The target was a bacterial PIN domain-containing protein, from a family best known for its ribonucleases.

Target sequence: MTGLDTNVLLRYLTQDDPAQFRRAAALIDEVVARGERCAIGVVVCCELVWVLRDKYGADRATVAGVLEAILRTTHFVVEDKDLVRRALEDYRRGPGDFADYLMGWRNRRAGCESTATFDRALKGSDLFVLL

Starting nanobody (VHH) sequence: QVQLVESGGALVQPGGSLRLSCAASGFVSSKSLRRWYRQAPGKEREWVAGMLGIFGVKSYEDSVKGRFTISRDDARNTVYLQMNSLKPEDTAVYYCNVYSGGNYWGQGTQVTVSS

In silico complex, binder last:
Amino acid sequence: MTGLDTNVLLRYLTQDDPAQFRRAAALIDEVVARGERCAIGVVVCCELVWVLRDKYGADRATVAGVLEAILRTTHFVVEDKDLVRRALEDYRRGPGDFADYLMGWRNRRAGCESTATFDRALKGSDLFVLL
Amino acid sequence: QVQLVESGGALVQPGGSLRLSCAASGFVSSKSLRRWYRQAPGKEREWVAGMLGIFGVKSYEDSVKGRFTISRDDARNTVYLQMNSLKPEDTAVYYCNVYSGGNYWGQGTQVTVSS
């Protein structure tokens, strides 16, 4: 099983660098041809969202759609997939950042009753207590 | 350098249909983030629809869902916006956009929905 870093995944998805796209696609095709899968970490998911939002200026609906497509890709193994899905749901429904919702879910799984935050965008989530 | 040319804007009656085109030239992948924006007189430019990547992820602003469809022709490096059931509030200059190491914009095409 081969892990993908954010830039490899980004080049594969967007193809905005043709040389790097060809290399990323060749790697993924080889992994799949061996009957293996590619690992996508939670750090990679969060960084991908940031790059698409901040660098590419993608709207929240497009970013959510990309995450959904990644979750539905059978040859991708997403770390904490169930929590990533819950965070994606929160991201679609509320104004908070994806990484914050994912952090809140991971903290709850770790036994936290809540996560303290100064971010007023998170006040609608029962994962957080606003300071 | 990336260049974008919109076409297909016209005057149309309410309930009518239009198809906008955005042809891209230069060194830009057809899989790059492609978007449509619109700007009505005296208003801020607003996002309408987007399409991204190898998965062809499509997304729409709520007011156009079910009426507008974004699509692409990879061979022609062209993105389309099919606009059905047009309303007077859809009247605007429509701009296409691509992100490829930066944001590139077309010059816009006028859509007018009026009886």

The site on the target combined helical residues, including Tyr12, Leu13, Thr14, Lys55, Tyr56 and much of the stretch from Ala61 to Ile70, with loops carrying Gln15, Asp16 and Gly57 to Asp59. Numbering ran sequentially along each chain, without an antibody scheme. All structures and binding effects were plausible estimates from a structure prediction model, and none was measured. Each mutant was built on and compared with the incumbent, the best design up to that point.

The first mutant had tryptophan in place of the binder's Ile54, a CDR2 residue that lay against the target's Tyr12, Leu13 and Phe21 and shared a backbone hydrogen bond with Leu13. The model suggested that this left affinity far lower. No reliable pose emerged, so the large indole may have been hard to accommodate in this setting.

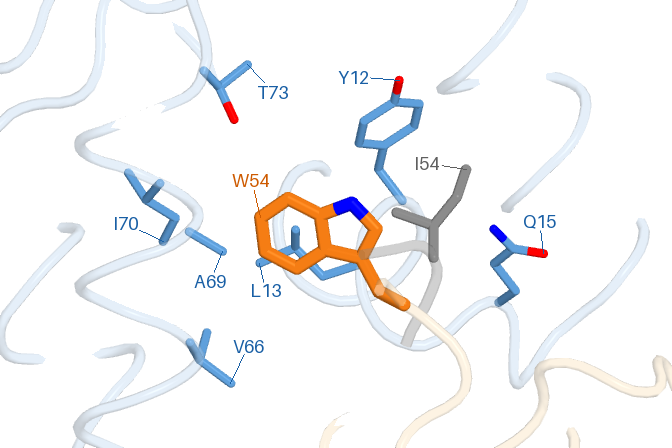
Tryptophan (orange) in place of Ile54 (gray), with target residues including Tyr12, Leu13 and Ile70 in blue. In every panel, a dashed line is a polar contact in that particular model; some don't hold up in repeat predictions, and the text doesn't count them.

The next mutant put leucine in place of Phe55 (CDR2), glycine in place of Tyr99 and aspartate in place of Asn103 (both CDR3). Phe55 had touched the target's Leu13 and Ala69, Tyr99 its Lys55 and Tyr56, and Asn103 nothing consistently. This variant was predicted to bind much more loosely, and its placement was uncertain. Losing two aromatic rings together was a plausible cause.

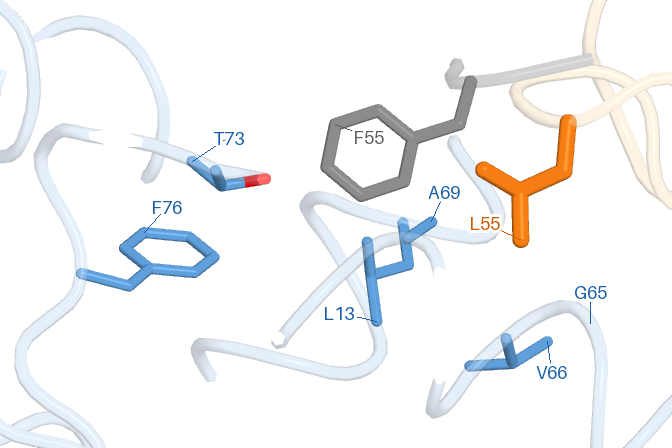
Leucine in place of Phe55, with target Leu13, Val66 and Ala69.

Asparagine in place of Ser32 and lysine in place of Arg35, both in CDR1, were then combined with tryptophan in place of Ile54. Ser32 had hydrogen-bonded to the backbone of the target's Thr14, and Arg35 to that of Tyr56 and Gly57. The modelled interaction strengthened, and this mutant became the incumbent. Asn32 kept the backbone bond and reached Tyr56, Lys35 still bonded to Tyr56, and Trp54 lay against Leu13, Ala69, Ile70 and Phe76. Evidently the indole's fit depended on the accompanying changes.

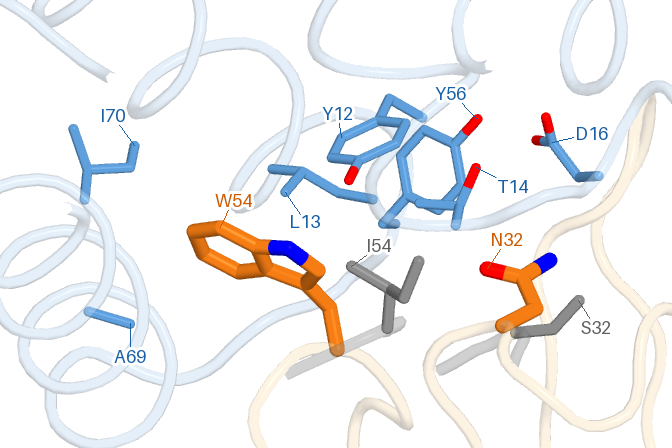
Tryptophan in place of Ile54 and asparagine in place of Ser32, with target Leu13, Thr14, Tyr56 and Ile70.

Another mutant had arginine in place of Lys31, a CDR1 residue resting on the target's Gln15, along with alanine in place of Asn32 and isoleucine in place of Trp54. It appeared in the model to fall far short of the incumbent. Arg31 bonded to the backbone of target Tyr12, but Ala32 only grazed Thr14, and Ile54 touched just Tyr12 and Leu13. The lost contacts probably outweighed the new bond.

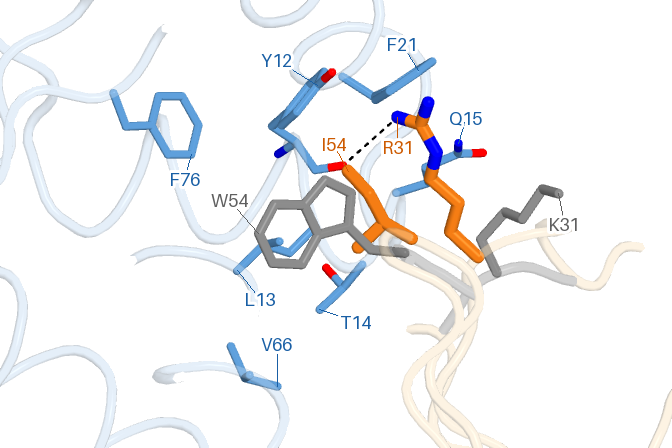
Isoleucine in place of Trp54 and arginine in place of Lys31, with target Tyr12, Leu13, Gln15 and Phe21.

Glutamine in place of Lys31, tyrosine in place of Asn32 and threonine in place of Phe55 altered the contacts with the target's Gln15, Thr14 and Tyr56, and Ala69, respectively. Predicted affinity dropped sharply, with no dependable pose. Crowding at position 32 or lost nonpolar surface at 55 could have been responsible.

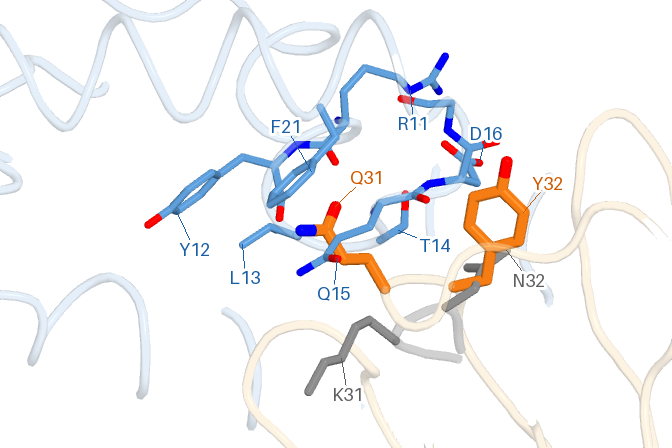
Tyrosine in place of Asn32 and glutamine in place of Lys31, overlaid on the earlier pose beside target Thr14, Gln15 and Asp16.

Asparagine in place of Lys31 and alanine in place of Asn32 were next joined by phenylalanine in place of the binder's Leu52, a CDR2 residue touching the target's Thr14. The variant was expected to bind more loosely. Asn31 bonded to the backbone of target Leu13 and Phe52 spread over Leu13, Thr14 and Val66, but Ala32 again lacked the backbone bond to Thr14. That recurring loss made alanine a suspect.

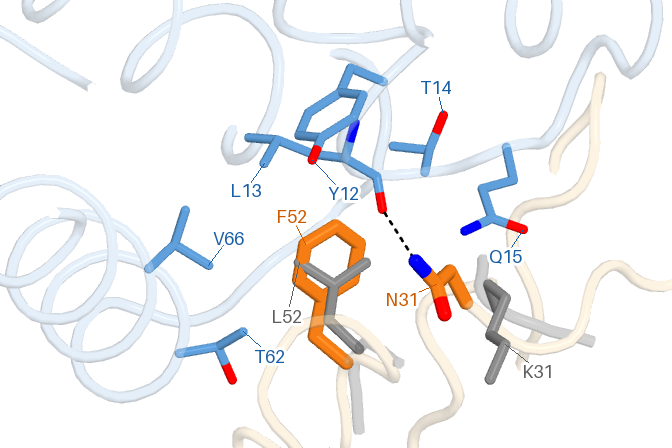
Asparagine in place of Lys31 and phenylalanine in place of Leu52, with target Leu13, Thr14, Gln15 and Val66.

A further mutant carried arginine in place of Asn32, phenylalanine in place of Trp54 and leucine in place of Phe55. The old residues had met the target at Thr14 and Tyr56 and across the nonpolar patch around Ala69. The computed interaction weakened greatly, and the binder found no settled position. Shrinking both CDR2 residues may have left that patch poorly covered.

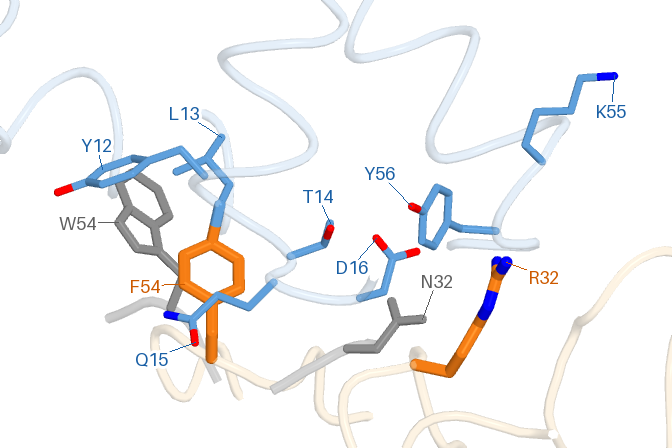
Phenylalanine in place of Trp54 and arginine in place of Asn32, with target Leu13, Thr14 and Tyr56.

Serine was then tried in place of Lys31, Phe55 and Val57, which had touched the target's Gln15, Ala69, and Thr62 and Gly65, respectively. The binder was predicted to trail the incumbent badly and had no convincing pose. Small polar side chains were presumably poor substitutes for nonpolar ones against the helix.

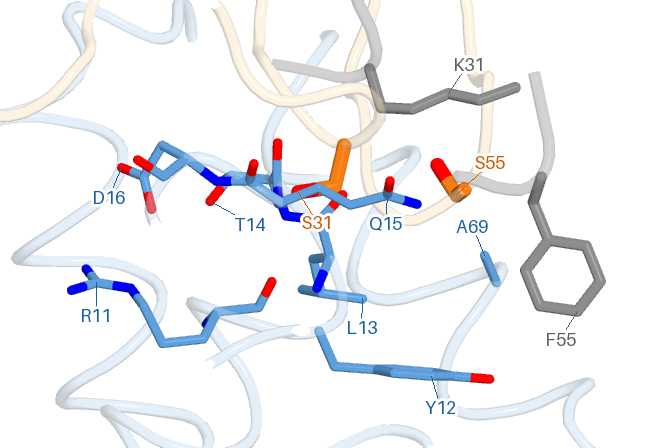
Serine in place of Lys31 and Phe55, overlaid on the earlier pose beside target Leu13, Gln15 and Ala69.

Arginine in place of Lys35 restored a starting residue where lysine had bonded to the backbone of the target's Tyr56 and touched Gly57. The model suggested far lower affinity and could not place the binder reliably. Since arginine had been accommodated alongside Ile54, the preference for lysine seemed to depend on context, perhaps on how Trp54 seated the binder.

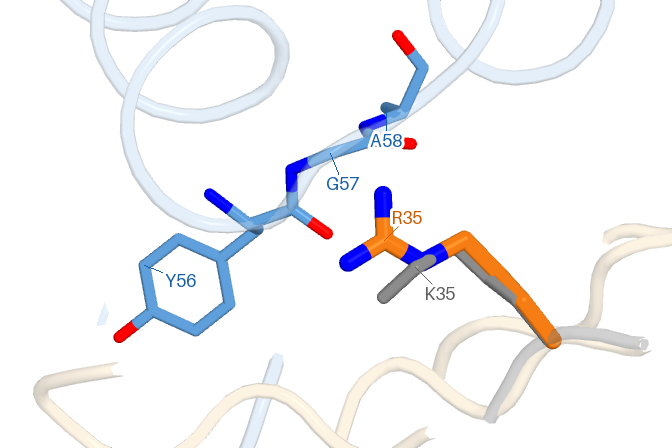
Arginine in place of Lys35, overlaid on the earlier pose beside target Tyr56, Gly57 and Ala58.

The following mutant had isoleucine in place of Leu33, valine in place of Leu52 and histidine in place of Ser59. Leu33 had lain on the target's Tyr56, Ala58 and Thr62, Leu52 on Thr14, and Ser59 had hydrogen-bonded to Asp59 and Thr62. Predicted binding was much looser, with no trustworthy pose. Either the altered branching or histidine's bulk might have spoiled a close fit.

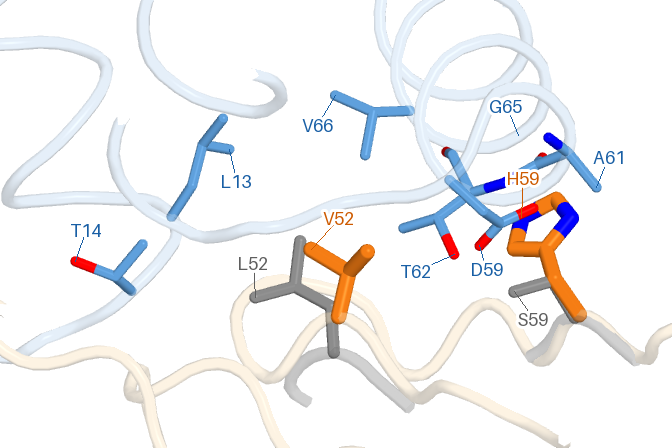
Histidine in place of Ser59 and valine in place of Leu52, overlaid on the earlier pose beside target Thr14, Asp59 and Thr62.

Tyrosine in place of Trp54 changed the ring lying against the target's Leu13, Ala69, Ile70 and Phe76. The modelled interaction strengthened, making this the incumbent. Tyr54 touched Leu13 and Tyr12 and hydrogen-bonded to the latter, while the binder's Phe55 gained contact with Leu13 and Ile70. The slimmer ring probably added a polar anchor while leaving room for its neighbor.

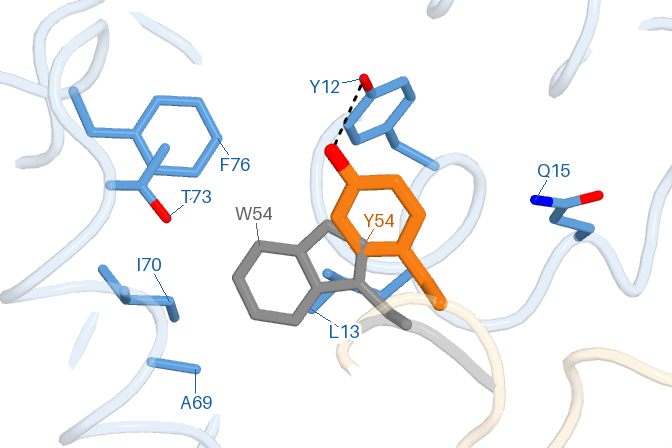
Tyrosine in place of Trp54, with target Tyr12, Leu13, Ala69 and Ile70.

Serine in place of Tyr99 replaced the CDR3 ring resting on the target's Lys55 and Tyr56. In the model this binder fell far behind the incumbent and lacked a clear pose. Serine was probably too small to cover those side chains.

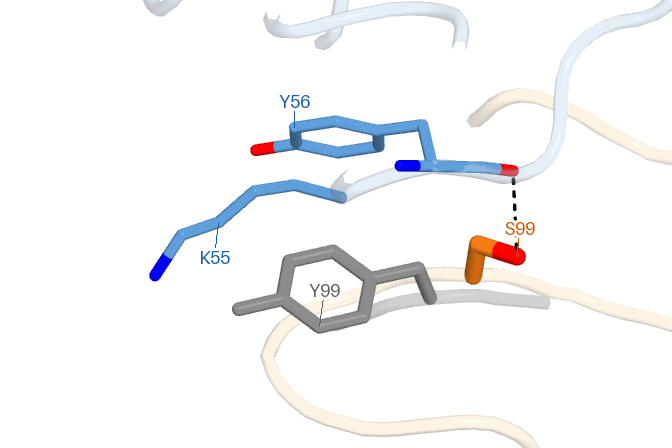
Serine in place of Tyr99, with target Lys55 and Tyr56.

Leucine in place of Ser29 (CDR1), proline in place of Lys31 and threonine in place of Ser59 came next. The serines had hydrogen-bonded to the target, Ser29 at Thr14 and Gln15 and Ser59 at Ala61 and Thr62, while Lys31 touched Gln15. The model suggested a steep loss of affinity and left the pose unresolved. Leucine offered no hydroxyl, and proline may have distorted the loop.

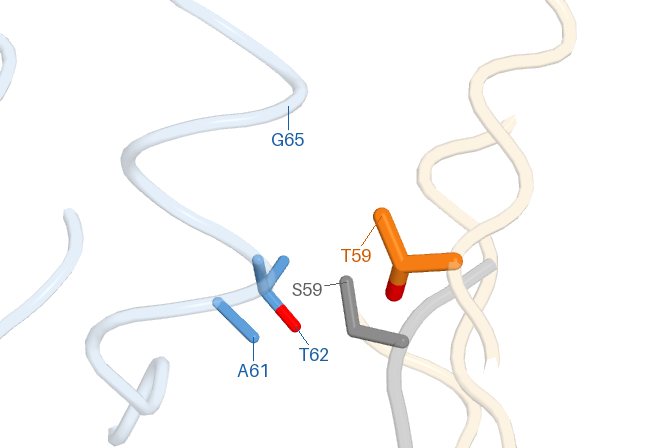
Threonine in place of Ser59, with target Ala61, Thr62 and Gly65.

Another mutant combined tyrosine in place of Lys31, arginine in place of Leu52 and threonine in place of Ser100 (CDR3). The old residues had touched the target's Gln15, Thr14 and, faintly, Asp16. It was predicted to bind far more loosely, in no definite orientation. Burying a charge at position 52 was one possible cost.

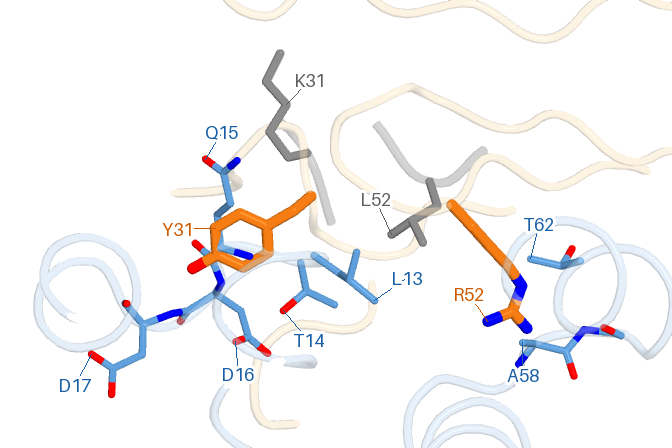
Tyrosine in place of Lys31 and arginine in place of Leu52, overlaid on the earlier pose beside target Thr14, Gln15 and Asp16.

Tyrosine in place of Ser29 and phenylalanine in place of both Leu33 and Leu52 brought rings to positions facing the target's Thr14, Gln15, Tyr56, Ala58 and Thr62. The computed interaction weakened markedly, and no pose was credible. The combined bulk may have exceeded the available space.

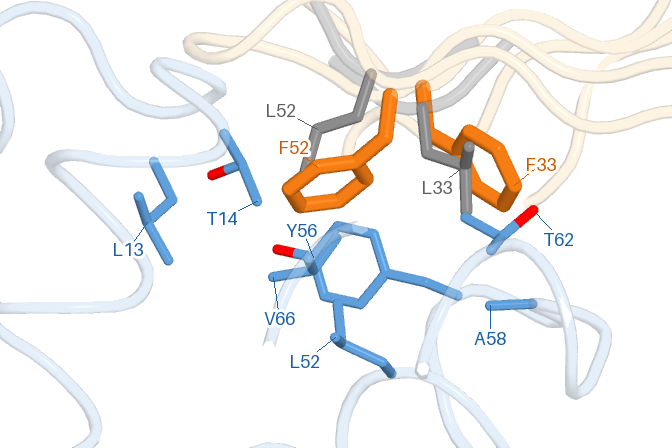
Phenylalanine in place of Leu52 and Leu33, with target Thr14, Tyr56 and Thr62.

Asparagine in place of Tyr99 set an amide where the ring had met the target's Lys55 and Tyr56. The binder was predicted to underperform the incumbent by a wide margin. Asn99 bonded to the backbone of Lys55 and still touched Tyr56, but the binder's distant Ser29 lost its contacts. A hydrogen bond apparently could not replace the ring's broad face.

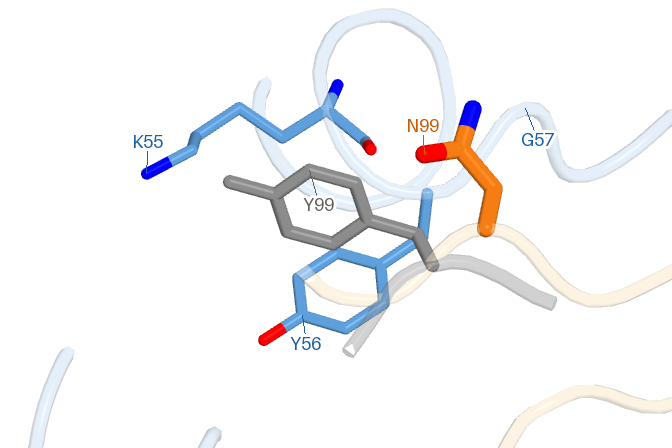
Asparagine in place of Tyr99, with target Lys55, Tyr56 and Gly57.

Asparagine in place of Lys31, phenylalanine in place of Leu52 and aspartate in place of Asn103 were then combined. Lys31 had touched the target's Gln15 and Leu52 its Thr14, while Asn103 had no lasting partner. The model suggested higher affinity, and this mutant became the incumbent. Asn31 hydrogen-bonded to Gln15, Phe52 covered Leu13, Thr14 and Val66, and Asp103 stayed clear of the target. The added bond and packing plausibly helped, though no change was isolated. Unlike the earlier mutant with Asn31 and Phe52, this one retained Asn32 and had Tyr54.

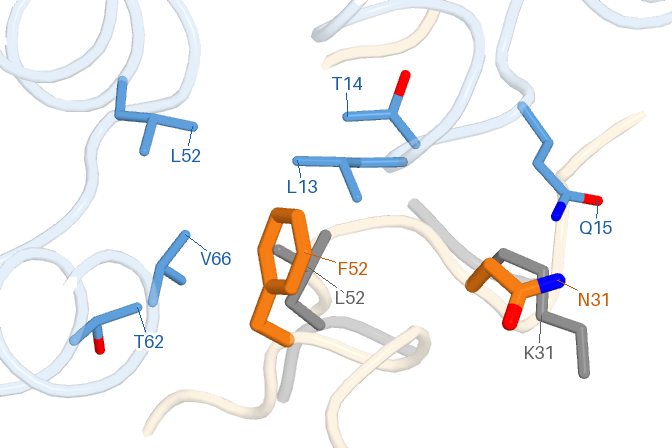
Phenylalanine in place of Leu52 and asparagine in place of Lys31, with target Leu13, Thr14, Gln15 and Val66.

Glutamine in place of Tyr99 offered a longer amide at the contact with the target's Lys55 and Tyr56. The variant was expected to bind much more loosely. Gln99 touched both residues and bonded to the backbone of target Asp54, so the contacts alone explained little. As with serine and asparagine, the missing aromatic surface was the likeliest reason.

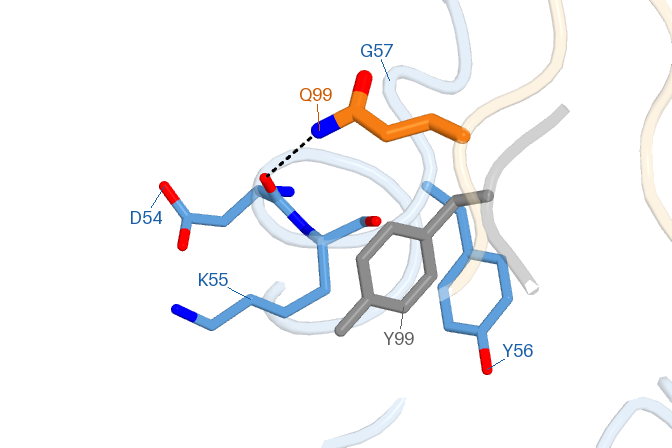
Glutamine in place of Tyr99, with target Asp54, Lys55 and Tyr56.

The best design overall carried Asn31, Asn32, Lys35, Phe52, Tyr54 and Asp103. It was predicted to bind far better than the starting nanobody, with a confidently modelled interface.

Final sequence: QVQLVESGGALVQPGGSLRLSCAASGFVSSNNLRKWYRQAPGKEREWVAGMFGYFGVKSYEDSVKGRFTISRDDARNTVYLQMNSLKPEDTAVYYCNVYSGGDYWGQGTQVTVSS

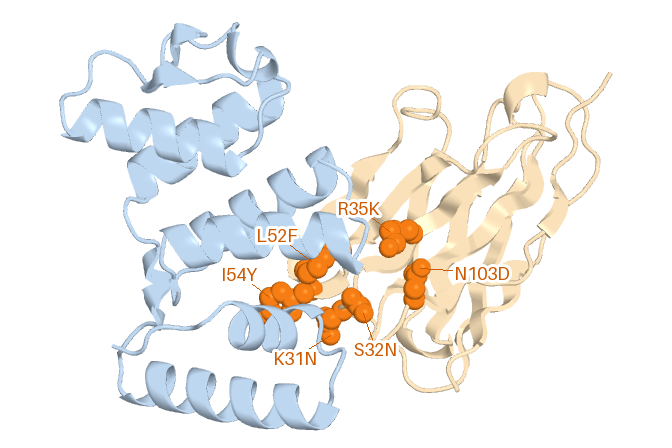
The final complex, with the target in pale blue, the binder in pale orange and side chains differing from the start as orange spheres.

The predictions favored aromatic cover for two parts of this target. The binder's Phe52, Tyr54 and Phe55 gathered around the target's Leu13, with the phenylalanines reaching the helix bearing Val66 and Ile70 and the tyrosine hydrogen-bonding to Tyr12. The binder's Tyr99 covered the target's Lys55 and Tyr56. Around these, the model favored compact polar residues at binder positions 29, 31 and 32 to pair with Thr14 and Gln15, lysine at 35 for the backbone of Tyr56, and leucine at 33 and serine at 59 beside Thr62.

The clearest changes to avoid were nonaromatic polar residues at binder position 99 and, alongside Trp54, arginine at 35. Every mutant that replaced Phe55, Asn32, Ser29, Leu33 or Ser59 also lost predicted affinity, although those changes were tested only in combination.